The starting design was an antibody Fv modelled against a helix-turn-helix domain protein from Rhodobacterales, which it held mainly through its heavy chain. All structures and binding effects described here came from computation rather than measurement.

Target: MFDTRLTQIELAARWRISHRTLEYWRSLGEGPRFIKIGRLVIYRMEDVVAFENRELSEIPADKAGD

Starting design, numbered sequentially along each chain: VH: QVQLVQSGAEVKKPGSSVKVSCKASGGTSTLNSASWVRQAPGQGLEWMGWIAVQDGKTNYAQKFQGRVIITADESSNTAYMELNSLKSEDTAVYYCAKRSPGLRFLSGRIGYVELGIWGQGTMVTVSS VL: DIVLTQTPLSLPVSLGDQASISCRSSQSVVDPDGDDLFHWYLQKPGQSPKLLIYKASNRASGVPDRFSGSGSGTDFTLKISRVEAEDLGVYFCSQMLGGARTTFGAGTKLELK

Co-folded model of the target and the binder:
Amino acid sequence: MFDTRLTQIELAARWRISHRTLEYWRSLGEGPRFIKIGRLVIYRMEDVVAFENRELSEIPADKAGD
Amino acid sequence: QVQLVQSGAEVKKPGSSVKVSCKASGGTSTLNSASWVRQAPGQGLEWMGWIAVQDGKTNYAQKFQGRVIITADESSNTAYMELNSLKSEDTAVYYCAKRSPGLRFLSGRIGYVELGIWGQGTMVTVSS
Amino acid sequence: DIVLTQTPLSLPVSLGDQASISCRSSQSVVDPDGDDLFHWYLQKPGQSPKLLIYKASNRASGVPDRFSGSGSGTDFTLKISRVEAEDLGVYFCSQMLGGARTTFGAGTKLELK
């Protein structure tokens, strides 16, 4: 099984958001689990996918109509 | 549909401590962070502090610095608030709250900016 | 700390009235992306606070369209076009610009005359 890892910039590109948004979320304790090695932040794909599944499944029904 | 369930009401004497728990349950949600807010009877909302569950980072309101300890247990999906050296003015309902989910998928807007999910509250009464 | 000043603190109404609540921030609550990190909550008697409006003007899930938020920067307003019985309670404004930190206004009690 291959364990793919993403940098902050790669994850931001995946979601089409600014990497500053990811920095902001981490400062709030939000977003996917991450690994910090010094100043380097790495996201494991399994943690990214788990986060995506949690957040998608929790979209309120009345917002799905937007 | 995430729910925050708090521990039961407590009656404490001045000078003692209280530790209130807050467990996230329901669905597949994980407690990533938690905020603690209290409300004295007939009064407004007062933010006490916050914790990031993954790394244990905390911020406390200056009023509570030195008396409040906020911790979390990631494996049990539970946050805790401990308030030491209790005084009668600490009599209040203590709430835990979490930020609403951040991603508005396909919108690209920043989330996690509001406390959208609140526990039921824990009444702590401090009397001699 | 950012101070939020709510007015009025008590707002007596009759059902069907329009209601307006103001909140003024001691400094701008606009983040670098241009969003007002400013929110409104309703606390009904005996209940936990519930989010009504996030980022100044966006209604939370399940909030009726008779609630509207407006304003930017330092001055914010919550309006209720026609007050219903379930709208009674205490309204709090809140800001979260400082990252994890939050401050609340003192509250506005919406109550029957």

Heavy-chain Y112 lay against target W25 and E30 and hydrogen-bonded to target E55. Heavy-chain W50 and R99 met target L28, while heavy-chain E74 formed a salt bridge with target R33. This design was the first parent sequence, and a parent was replaced only when a variant improved on it.

Carrying heavy-chain T to I at position 30, R to N at 99 and L to G at 106, the binder was predicted to attach less firmly. In the parent sequence, T30 touched target R54, and R99 touched target L28 and E30. The variant could not be placed reliably, leaving the cause unclear.

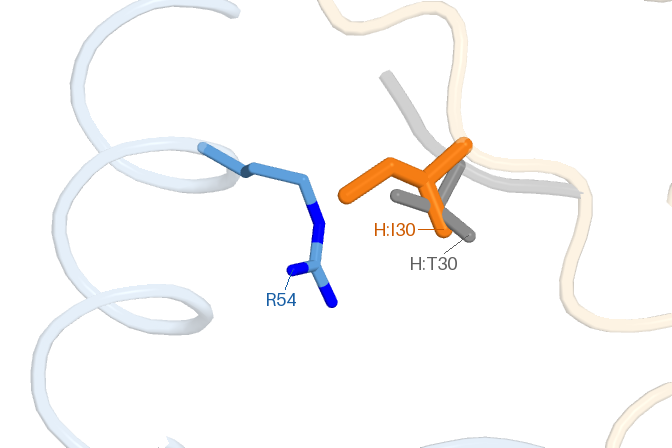
Heavy-chain T to I at position 30, overlaid on the parent pose near target R54, with the old side chain gray, the new orange and the target blue. The close-ups each come from a single predicted structure, whose polar contacts are dashed; only those that persist from model to model count as bonds in the text.

Together, heavy-chain A to D at position 52 and light-chain S to N at 61 and G to R at 99 reduced predicted binding. The original residues only grazed the target. Larger replacements may have crowded it, but no dependable pose emerged to show this.

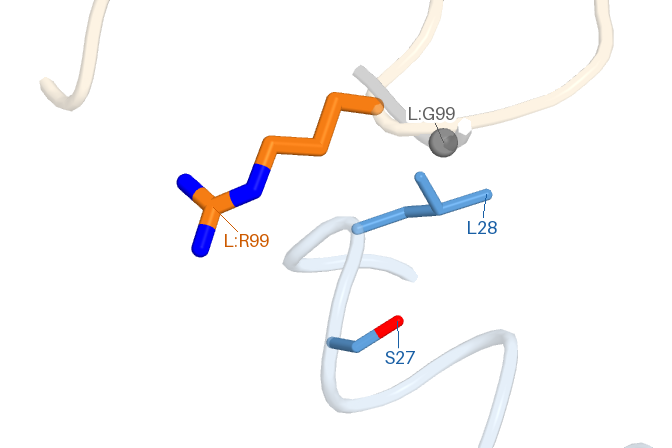
Light-chain G to R at position 99, with target S27 and L28.

The design with heavy-chain S to R at position 29, F to R at 105, G to F at 111 and Y to L at 112 was expected to bind about as well as the parent sequence. Leucine kept the packing on target W25 and E30 but lacked a hydroxyl for target E55. The pose shifted, and heavy-chain P101 reached target F51 and L56, perhaps compensating.

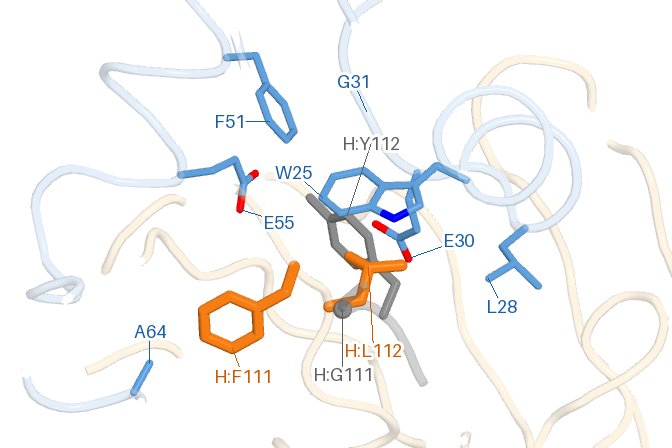
Heavy-chain Y to L at position 112 and G to F at 111, with target W25, E30 and E55.

Binding was computed for heavy-chain P to V at position 101, F to Y at 105 and Y to L at 112, which together made little difference. L112 again preserved the packing without the hydrogen bond. In the shifted pose, V101 only brushed target E55, and residue 105 traded target E52 and L56 for P60.

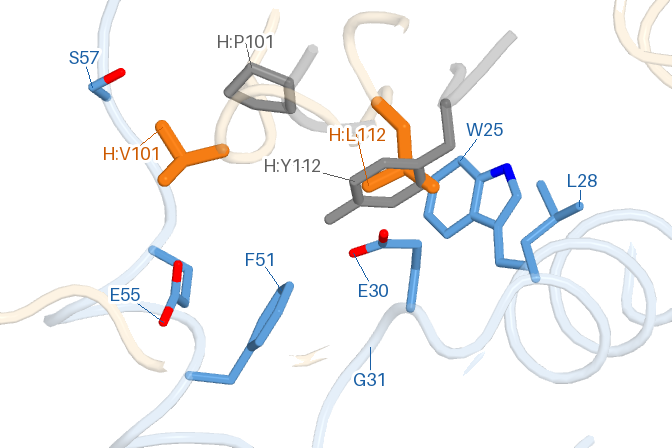
Heavy-chain Y to L at position 112 and P to V at 101, with target W25, E30 and E55.

With heavy-chain P to Y at position 101, R to I at 104 and Y to L at 112, the binder was predicted to attach far more firmly, and it became the parent sequence. The pose shifted. Where proline had made scant contact, tyrosine nestled among target W25, F51, E55 and L56 and hydrogen-bonded to target E30. A ring tipped with a hydroxyl plausibly suited this hydrophobic patch and its acidic rim. Losing R104 also removed a positive charge near target K63, so no single mutation could be credited.

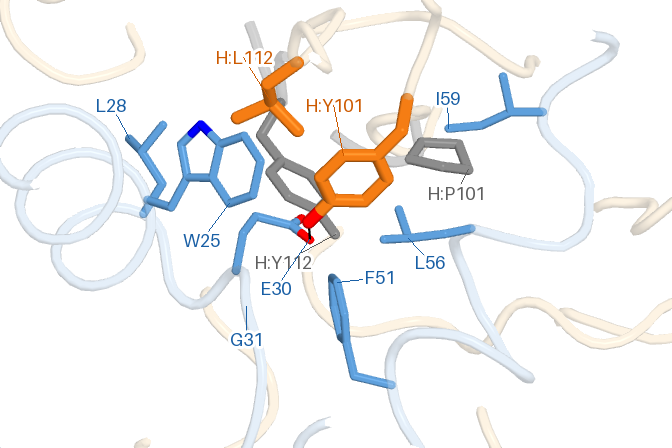
Heavy-chain P to Y at position 101 and Y to L at 112, with target W25, E30, F51 and L56.

In this binder, heavy-chain R to Q at position 99 and I to Y at 110, with light-chain S to F at 61, lowered predicted binding. Neutral glutamine gave up arginine's salt bridge to target E30 and its hold on target L28. Y110 kept target W15 but lost W25 and L56, suggesting that a ring fitted less well than a branched side chain.

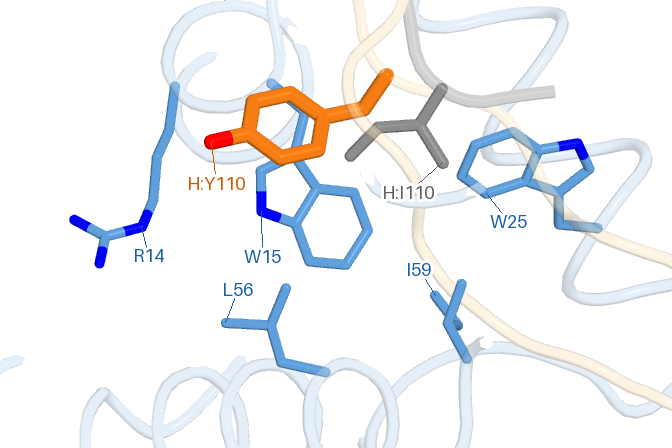
Heavy-chain I to Y at position 110, with target W15, W25 and L56.

The design combining heavy-chain L to Y at position 112 with light-chain P to V at 32 and A to P at 100 was expected to bind far less tightly than the parent sequence. It had no reliable pose. Restored Y112 may have competed with heavy-chain Y101 around target W25, or replacing P32 may have disturbed its seat on target R20, T21 and Y24.

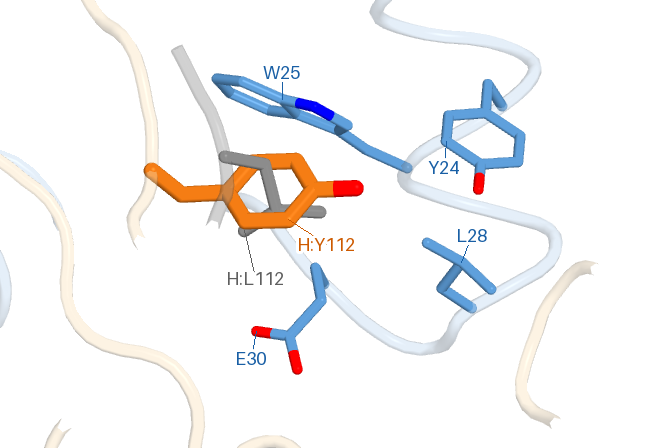
Heavy-chain L to Y at position 112, with target Y24, W25, L28 and E30.

Binding was modelled for heavy-chain R to N at position 99 and E to D at 114, plus light-chain L to W at 37, which neither helped nor hurt appreciably. N99 exchanged the salt bridge to target E30 for a hydrogen bond and released target L28. The broad ring of W37 covered target Y24 and L28, possibly making up the difference.

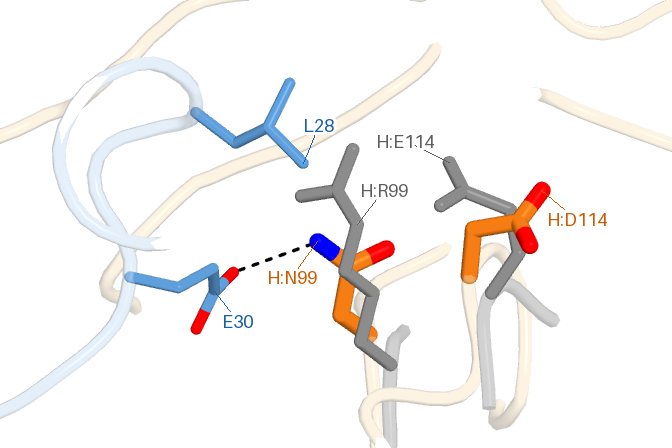
Heavy-chain R to N at position 99 and E to D at 114, with target L28 and E30.

Carrying heavy-chain T to V at position 30, N to Q at 32 and L to S at 106, the binder was predicted to attach more firmly, and these mutations were kept. V30 lost threonine's hydrogen bonds but stayed against target R54. The longer Q32 traded hydrogen bonds to target E30 and E55 for packing on E30 and a bond to the target G31 backbone. Heavy-chain I110 also gained backbone pairing with target W15, which may have contributed.

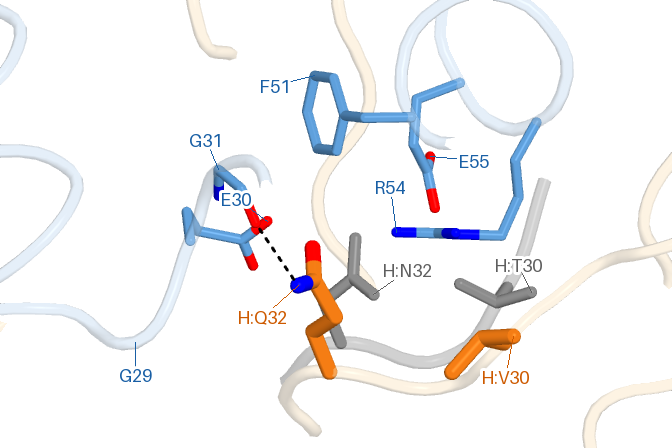
Heavy-chain N to Q at position 32 and T to V at 30, with target E30, G31 and R54.

Heavy-chain S to A at position 33, with light-chain D to N at 31, S to P at 61 and M to F at 96, reduced computed binding. Alanine could not keep serine's hydrogen bond to target E30. F96 replaced packing on target Y24 with a hydrogen bond from its own backbone, and light-chain P32 slipped off target T21 and Y24. Any of these losses could have mattered.

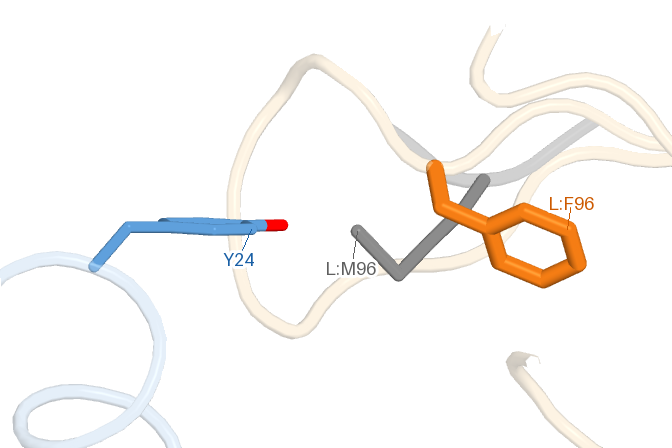
Light-chain M to F at position 96, with target Y24.

The design with heavy-chain W to V at position 50, K to S at 57 and I to W at 110, plus light-chain D to H at 31, was expected to bind less tightly than the parent sequence. The smaller V50 no longer reached target L28. W110 touched target W25 and L56 but lost both packing and backbone pairing with target W15, again suggesting too much bulk.

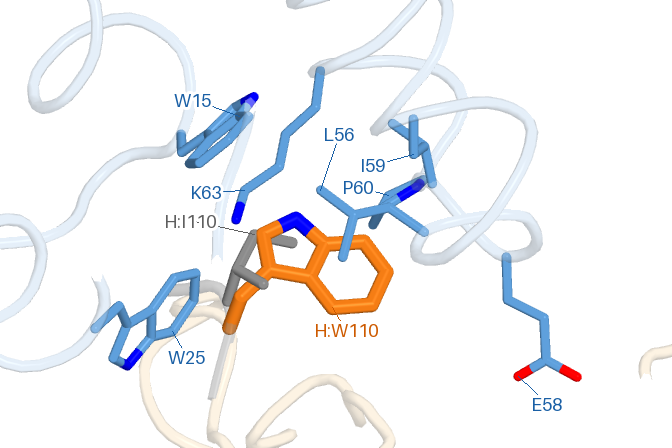
Heavy-chain I to W at position 110, with target W15, W25 and L56.

Binding was computed for heavy-chain Y to A at position 101 and L to P at 112, with light-chain S to A at 61, which hurt it greatly. The pose shifted, A101 met only target E58, and P112 had no lasting contact. Both heavy-chain positions had abandoned target W25 and E30, probably hollowing out the core of the interface.

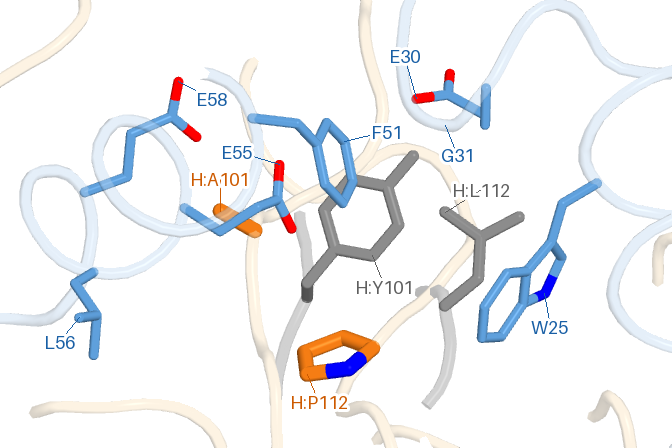
Heavy-chain Y to A at position 101 and L to P at 112, with target W25, E30 and E58.

With heavy-chain T to S at position 28, V to A at 30 and Y to E at 101, plus light-chain P to I at 32, the binder was predicted to attach far less firmly. No trustworthy pose was found. Glutamate would have removed the ring and brought negative charge toward target E30 and E55, though the other mutations may have shared responsibility.

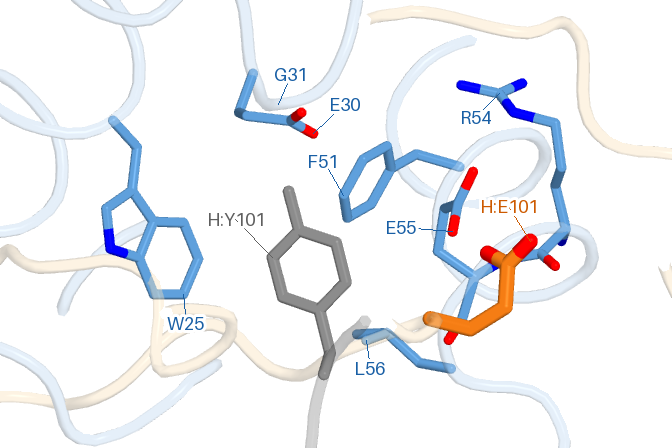
Heavy-chain Y to E at position 101, overlaid on the parent pose near target W25, E30, F51 and E55.

Heavy-chain F to R at position 105, I to V at 110 and G to I at 111, with light-chain M to L at 96, boosted predicted binding and were carried forward. In a shifted pose, compact V110 kept the backbone pairing with target W15 and packed against target W15, W25 and L56. Light-chain residue 96 moved from target Y24 to L28, while R105 and I111 made only glancing contact. With other contacts lost, the source of the gain remained uncertain.

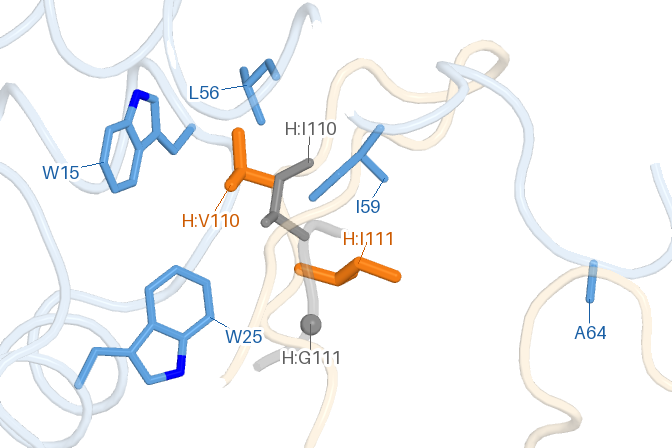
Heavy-chain I to V at position 110 and G to I at 111, with target W15, W25 and L56.

The design with heavy-chain G to K at position 102 and G to E at 116, plus light-chain L to V at 37, was expected to bind more tightly than the parent sequence, and replaced it. Where glycine had hardly engaged, K102 hydrogen-bonded to target S57 and lay against target I59. Heavy-chain Y101 gained backbone pairing with S57, suggesting a better grip on this target strand. E116 made no lasting contact, and V37 largely withdrew from target Y24.

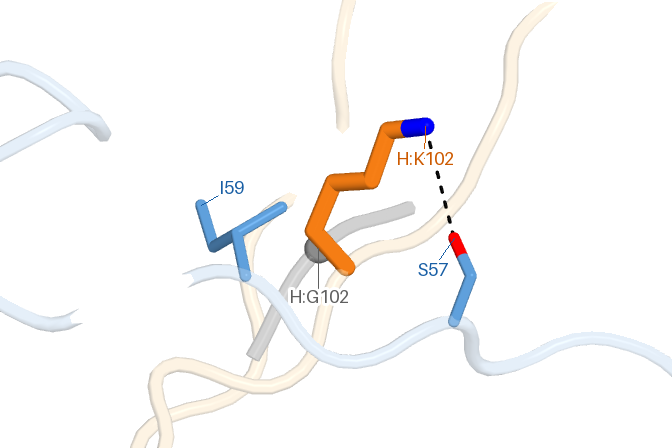
Heavy-chain G to K at position 102, with target S57 and I59.

Binding was modelled for heavy-chain L to Q at position 103, S to T at 106 and S to N at 107, which left it about the same. Some packing on target E58, I59 and A61 faded, but Q103 retained backbone pairing with target S57 and I59. Main-chain bonds depend little on the side chain, which may explain the tolerance.

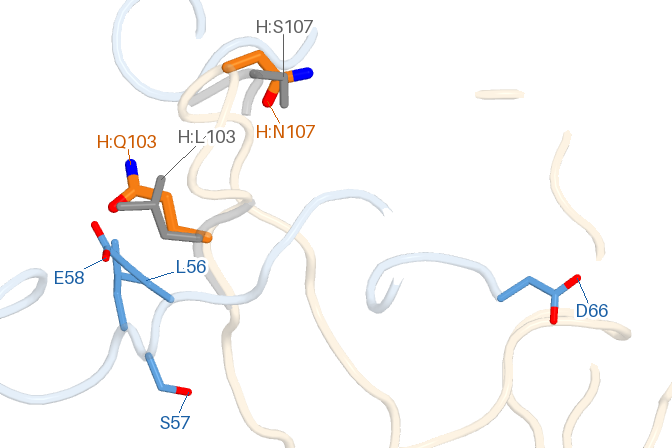
Heavy-chain L to Q at position 103 and S to N at 107, with target L56, S57 and E58.

The best design overall, predicted to bind far better than the start, was the one that introduced heavy-chain K102 and E116 and light-chain V37. It also inherited heavy-chain V30, Q32, Y101, I104, R105, S106, V110, I111 and L112, and light-chain L96.

Final design: VH: QVQLVQSGAEVKKPGSSVKVSCKASGGTSVLQSASWVRQAPGQGLEWMGWIAVQDGKTNYAQKFQGRVIITADESSNTAYMELNSLKSEDTAVYYCAKRSYKLIRSSGRVILVELEIWGQGTMVTVSS VL: DIVLTQTPLSLPVSLGDQASISCRSSQSVVDPDGDDVFHWYLQKPGQSPKLLIYKASNRASGVPDRFSGSGSGTDFTLKISRVEAEDLGVYFCSQLLGGARTTFGAGTKLELK

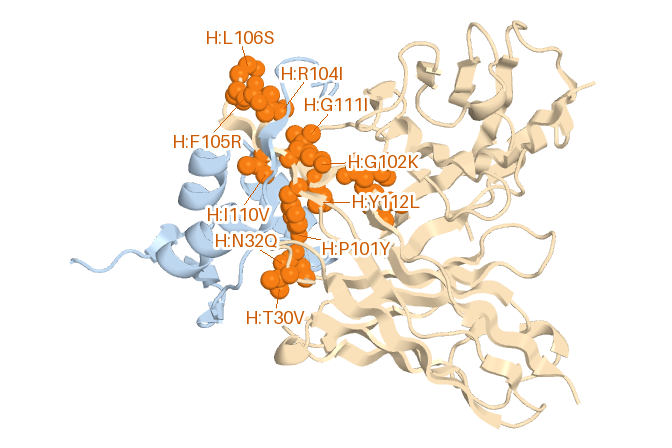
The final complex, with the target pale blue, the binder pale orange and side chains that differ from the start as orange spheres.

The predictions favored tyrosine at heavy-chain 101, packing on target F51 and L56 and hydrogen-bonding to target E30, alongside leucine at heavy-chain 112 against target W25. They also favored a compact, branched residue at heavy-chain 110 beside target W15, and lysine at heavy-chain 102 amid backbone pairing with target S57 and I59. Support came from hydrogen-bond donors at heavy-chain 33 and 99 for target E30, heavy-chain W50 on target L28, and light-chain P32 on the target helix around Y24. Substitutions to avoid appeared to be alanine or glutamate at heavy-chain 101, large aromatics at heavy-chain 110, and valine or isoleucine at light-chain 32. Because mutations always came in groups, each of these preferences remained an inference.